# Designing a minibinder against a Pedobacter response regulator

The target is a response regulator receiver domain-containing protein from Pedobacter.

Target sequence: MELKKILVIDTEIHMLNLLGVILKGRYDLSMQSGPVEAMQWLHKGNMPDIIISEINMPYMSGSELISNLKISGLYRHIPIIVLSGIKDLSTQISAIPFKVDAYFSKPFNPLDLEMAMSNILASHAVN

Starting binder: MKFSDMSEEEQDELVSNVASKILKSQLEEAGEDDEDSEESQELLETYKKFIREALEDADVDIDLDELE

Here is the predicted structure of the unmutated complex.
């Protein structure tokens, strides 16, 4: 059985560790500590089934990362879940000119994240 | 040190410490400090369940320094 591949992008080590604990064993995880590292990983030919990303990151905002993905014909269809501690996340997400598939404010409930991931993967499997 | 080598009390303390650090890190990122709220305590218990399950299933050396 082939595990779905998840790209996780967050500069906070505690968040990478938590997501590793929640998702490891159920998914094939790639953890990247920033948007540049994430883009490098993608450019090596890796293709995740879901991207889980923070949007408030130093050097390159998550909205810039999302924009770079959506310019690319290869990556524009990859589902994106946003996990962020930014205040008023719903307003910030609605200002992004691209679709995100789900978003959660930190501190987040892992059960809600897992449900969103399952729904997204079931949706994409239907075609 | 492997998780399975720890006493139950040591295991509980590790799981609680890790869960608390993760919750606190998220609250600090969000500009919050209400670790004792009912919502935060429910999350803490949920985090403990996931952390314990992962440590029990993997039974590998856990790098405790990465959790700090």
């Amino acid at each position: 059985m082939e595990l779905k591949k998840i790209l996780v992008i967050d500069t906070e080590i505690h968040m990478l560790n938590l997501l590793g604990v929640i998702l490891k064993g159920r998914y094939d995880l790639s953890m990247q500590s920033g948007p540049v590292e994430a883009m490098q990983w993608l450019h090596k030919g890796n293709m995740p089934d879901i991207i889980i990303s923070e949007i408030n990151m130093p050097y390159m905002s998550g909205s810039e990362l999302i924009s770079n993905l959506k310019i690319s014909g290869l990556y524009r269809h990859i589902p994106i879940i946003v996990l962020s501690g930014i205040k008023d996340l719903s307003t910030q997400i609605s200002a992004i000119p691209f679709k995100v598939d789900a978003y959660f404010s930190k501190p987040f409930n892992p059960l809600d994240l897992e449900m969103a991931m399952s729904n997204i993967l079931a949706s994409h499997a239907v075609n | 040190m492997k998780f399975s080598d720890m006493s139950e009390e040591e295991q509980d303390e590790l799981v609680s410490n890790v869960a608390s650090k993760i919750l606190k890190s998220q609250l600090e990122e969000a500009g919050e400090d209400d670790e004792d709220s009912e919502e935060s305590q429910e999350l803490l218990e949920t985090y403990k369940k996931f952390i314990r399950e992962a440590l029990e299933d993997a039974d590998v050396d856990i790098d405790l320094d990465e959790l700090e």

All structures and binding changes described here are computed predictions, not experimental observations.

## Step 1. Position 68

Were the binder to take on E to Q at position 68, predicted binding would be about the same. Both side chains only graze target H14, so this terminal charge seems unimportant. The starting design remains the parent.

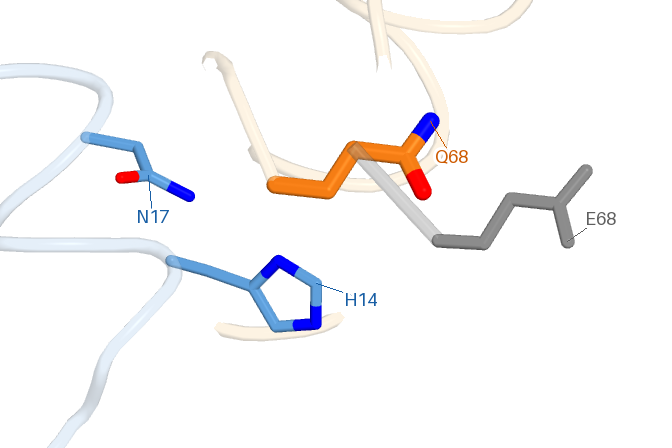
E to Q at position 68 near target H14 and N17, old binder overlaid on the new pose (old side chain gray, new orange, target blue). These views use one predicted model apiece and draw its polar contacts as dashes; the text counts only contacts that most of the models share.

## Step 2. Positions 30, 54 and 67

Together, A to G at position 30, A to V at 54 and L to R at 67 are predicted to reduce affinity. In the parent, A30 skirts target G85, A54 meets target V21 and L67 meets target N17. Glycine may loosen helix 1, or valine crowd V21, but the variant has no reliable pose to check.

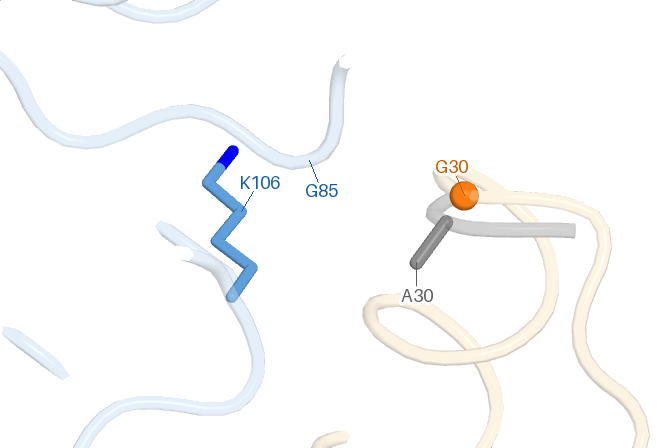
A to G at position 30, with target G85 and K106.

## Step 3. Positions 26 and 50

With Q to Y at position 26 and F to N at 50, modelled binding drops. The parent's Q26 hydrogen-bonds to the target's F108 backbone, while F50 covers target I22, P110 and L111. The new pose is uncertain, but tyrosine may misplace that bond, and asparagine offers little nonpolar surface.

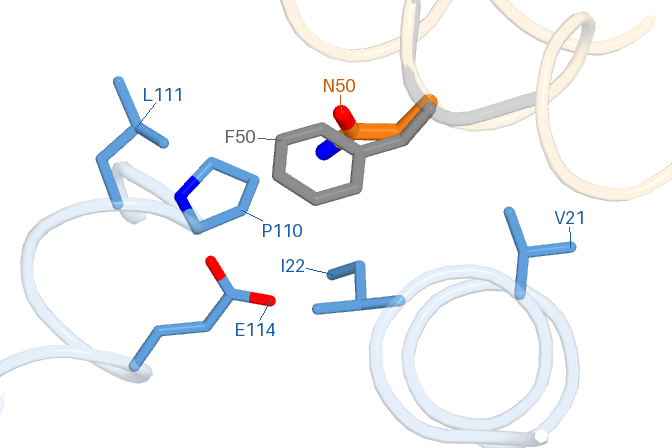
F to N at position 50, overlaid on the parent's pose, with target I22, P110 and L111.

## Step 4. Positions 26, 47 and 50

Given Q to N at position 26, Y to F at 47 and F to N at 50, the binder is expected to hold far more loosely. No dependable pose emerges. Binder Q26 and Y47 both hydrogen-bond to the target's F108 backbone; a shorter amide and a missing hydroxyl could forfeit both bonds, on top of losing the ring at 50.

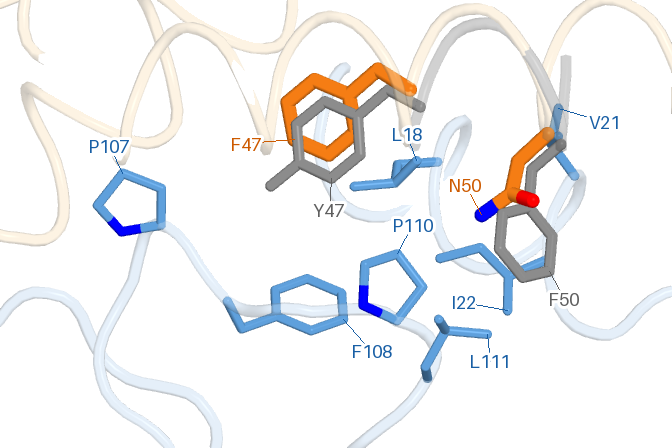
F to N at position 50 and Y to F at 47, overlaid on the parent's pose, with target L18, F108 and P110.

## Step 5. Positions 29 and 66

The computed effect of E to G at position 29 and E to K at 66 is reduced binding. Binder E29 forms a salt bridge with target K106, whereas E66 only brushes target N17. Losing the bridge is the likelier cause, though the variant cannot be placed with confidence.

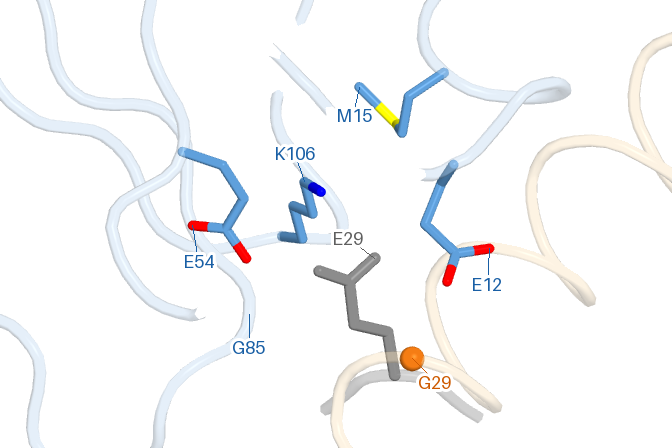
E to G at position 29, with target E54 and K106.

## Step 6. Positions 42, 50 and 62

The predicted consequence of E to R at position 42, F to Y at 50 and I to H at 62 is strengthened binding. Binder Y50 gives up target L111 but still lies against I22 and P110, and adds a hydrogen bond to target E114. Positions 42 and 62 make no lasting contact before or after, so tyrosine is a plausible but unproven cause. This variant becomes the parent.

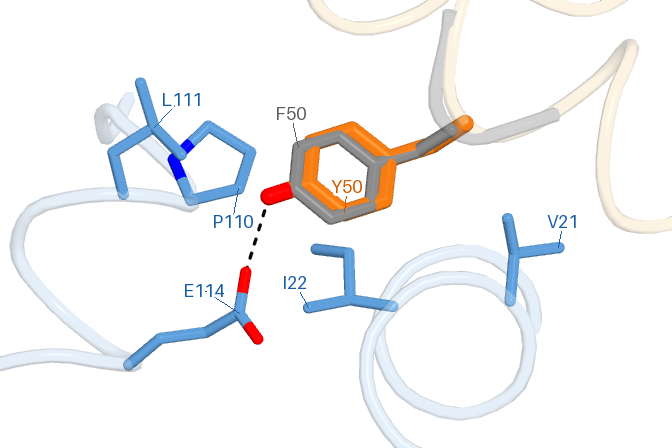
F to Y at position 50, with target I22, P110 and E114.

## Step 7. Positions 26 and 66

Were the binder to take on Q to V at position 26 and E to Q at 66, a large loss of binding would be expected. The pose is unresolved. Binder E66 has no stable contact in the parent, so suspicion falls on valine, which cannot reproduce Q26's hydrogen bond to target F108.

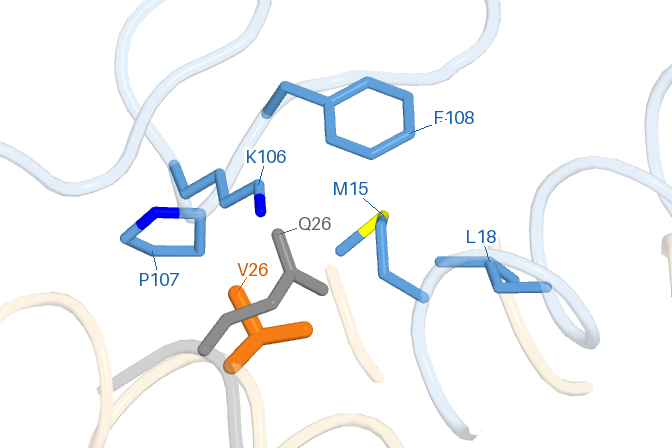
Q to V at position 26, with target M15, P107 and F108.

## Step 8. Positions 30 and 54

The pair A to E at position 30 and A to S at 54 is predicted to reduce affinity sharply. The alanines rest against target G85 and V21, respectively. Glutamate may be too large and serine too polar for these spots, although no trustworthy pose supports either explanation.

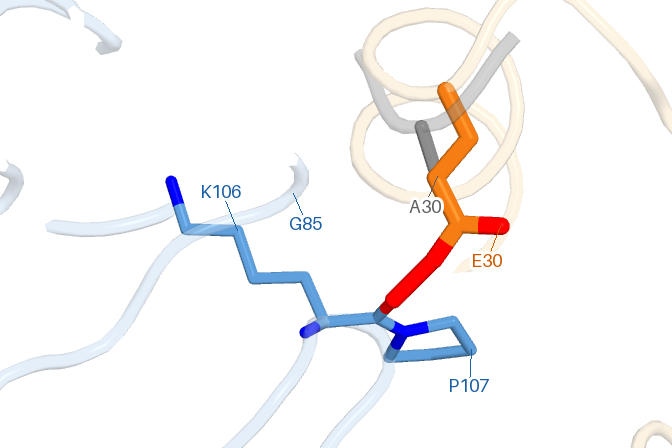
A to E at position 30, with target G85 and K106.

## Step 9. Position 43

With L to I at position 43, modelled binding drops. Isoleucine keeps target P107 and N109 and adds F108, but binder Q26 loses its hydrogen bond to F108, and E29 its packing against target K106. Branching near the backbone may disturb these neighboring interactions.

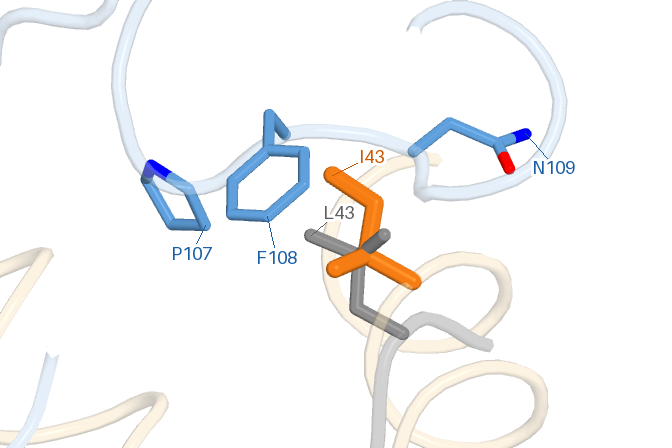
L to I at position 43, with target P107, F108 and N109.

## Step 10. Positions 25 and 26

Carrying S to N at position 25 and Q to R at 26, the binder is expected to hold far more loosely, and has no credible pose. The parent's S25 touches target H14, and Q26 nestles among target M15, K106, P107 and F108. Arginine may fit poorly there and repel K106.

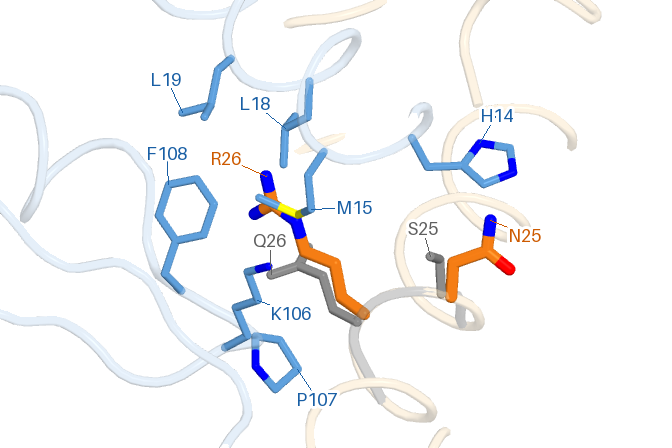
Q to R at position 26 and S to N at 25, overlaid on the parent's pose, with target H14, K106 and F108.

## Step 11. Positions 27, 50 and 64

The computed effect of L to D at position 27, Y to V at 50 and L to W at 64 is reduced binding. Binder D27 scarcely reaches target P107, which leucine covered. V50 retains target I22 but loses P110 and the E114 hydrogen bond, while position 64 still makes no steady contact. Thinner packing on both prolines may be responsible.

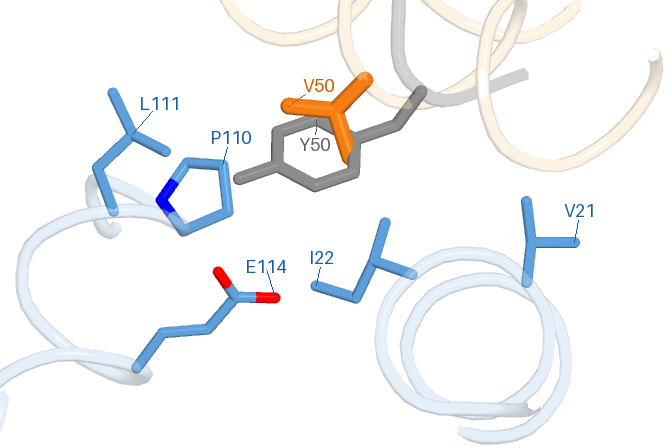
Y to V at position 50, with target I22, P110 and E114.

## Step 12. Position 47

The predicted consequence of Y to E at position 47 is weakened binding. Tyrosine spans target L18 and P110 and hydrogen-bonds to the F108 backbone; glutamate meets only P107. The binder shifts, and its L23, S25 and Q26 lose contacts, suggesting that the tyrosine helps seat helix 1 as well as its own helix.

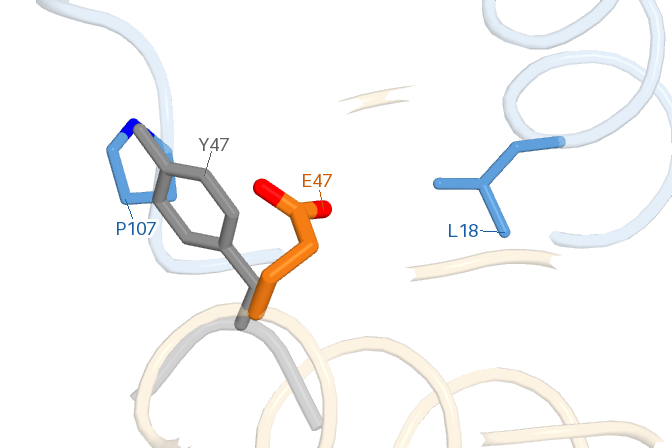
Y to E at position 47, old binder overlaid on the new pose, with target L18 and P107.

## Step 13. Position 22

Were the binder to take on I to A at position 22, predicted binding would improve. Alanine still touches target L18. Binder I51 now reaches L18 too, S25 meets target E12, and E29 hydrogen-bonds to the target's G85 backbone. The smaller side chain apparently lets the helices settle closer. This variant becomes the parent.

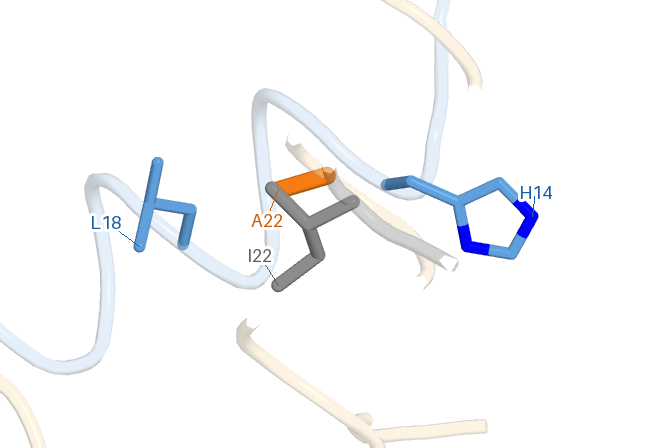
I to A at position 22, with target H14 and L18.

## Step 14. Position 29

Replacing E with K at position 29 is predicted to reduce affinity. Lysine forms a salt bridge with target E12 but abandons the K106 bridge and G85 hydrogen bond. Those interactions seem worth more, even though glutamate sits near the like charge of target E54.

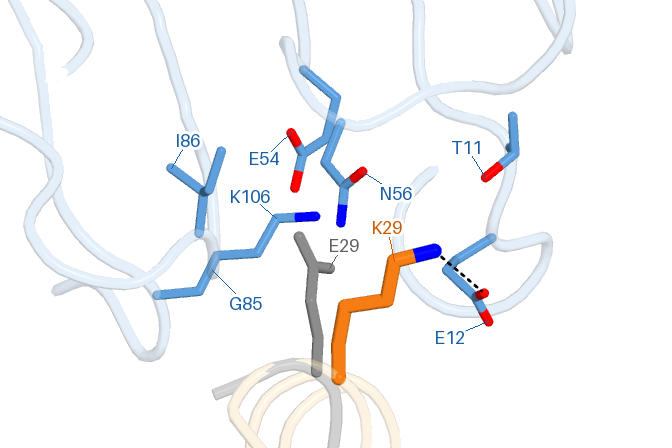
E to K at position 29, with target E12, G85 and K106.

## Step 15. Positions 22, 23 and 29

With A to S at position 22, L to T at 23 and E to R at 29, modelled binding drops steeply. Binder S22 only skims target L18, T23 loses target P107, and R29 trades target K106 and G85 for T11, E12 and N56. The pose moves, and binder Q26 loses its bond to target F108. The new polar contacts apparently cannot compensate.

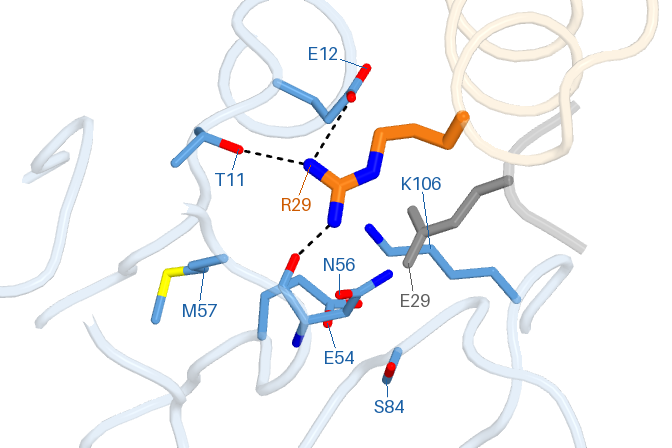
E to R at position 29, with target T11, E12, N56 and K106.

## Step 16. Positions 25 and 43

Given S to A at position 25 and L to Y at 43, the binder is expected to hold more tightly. Binder A25 keeps target E12 but releases H14. Y43 gives up target N109, stays against P107 and F108, and adds a hydrogen bond to the P107 backbone. That bond and alanine's helix preference may both help. Both replacements are kept.

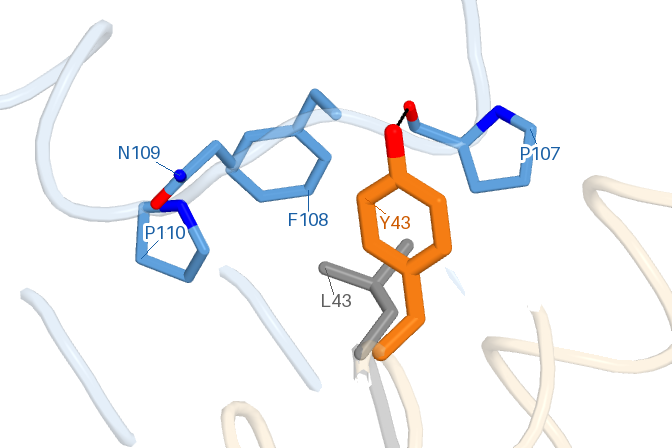
L to Y at position 43, with target P107, F108 and N109.

## The final design

The best design carries A22, A25, R42, Y43, Y50 and H62. It is predicted to bind far better than the starting binder, with a confidently modelled interface.

Final binder: MKFSDMSEEEQDELVSNVASKALKAQLEEAGEDDEDSEESQRYLETYKKYIREALEDADVDHDLDELE

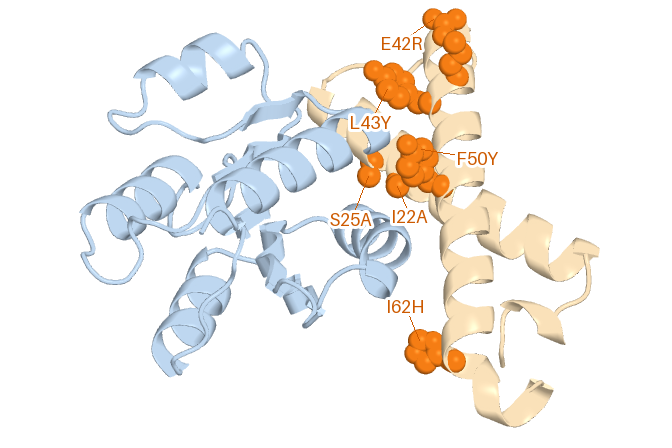
The final complex, target pale blue and binder pale orange, with side chains that differ from the start as orange spheres.

## What the target wants

The predictions favor hydrogen bonds to the target's backbone, surrounded by nonpolar packing. Binder Q26 and Y47 bond to target F108, and Y43 to P107. Leucines at binder positions 23 and 27 cover target P107, an aromatic ring at 50 covers P110, and I51, A54 and L55 meet the helix bearing target V21. Alanine suits binder position 22, and glutamate at 29 engages target K106 and G85.

The predictions disfavor a positive charge at binder position 29, isoleucine at 43 and glutamate at 47. Replacing Q26, A30 or A54, removing the ring at 50, or putting polar residues at 23 and 27 also looks unfavorable, though these replacements appear only in combinations.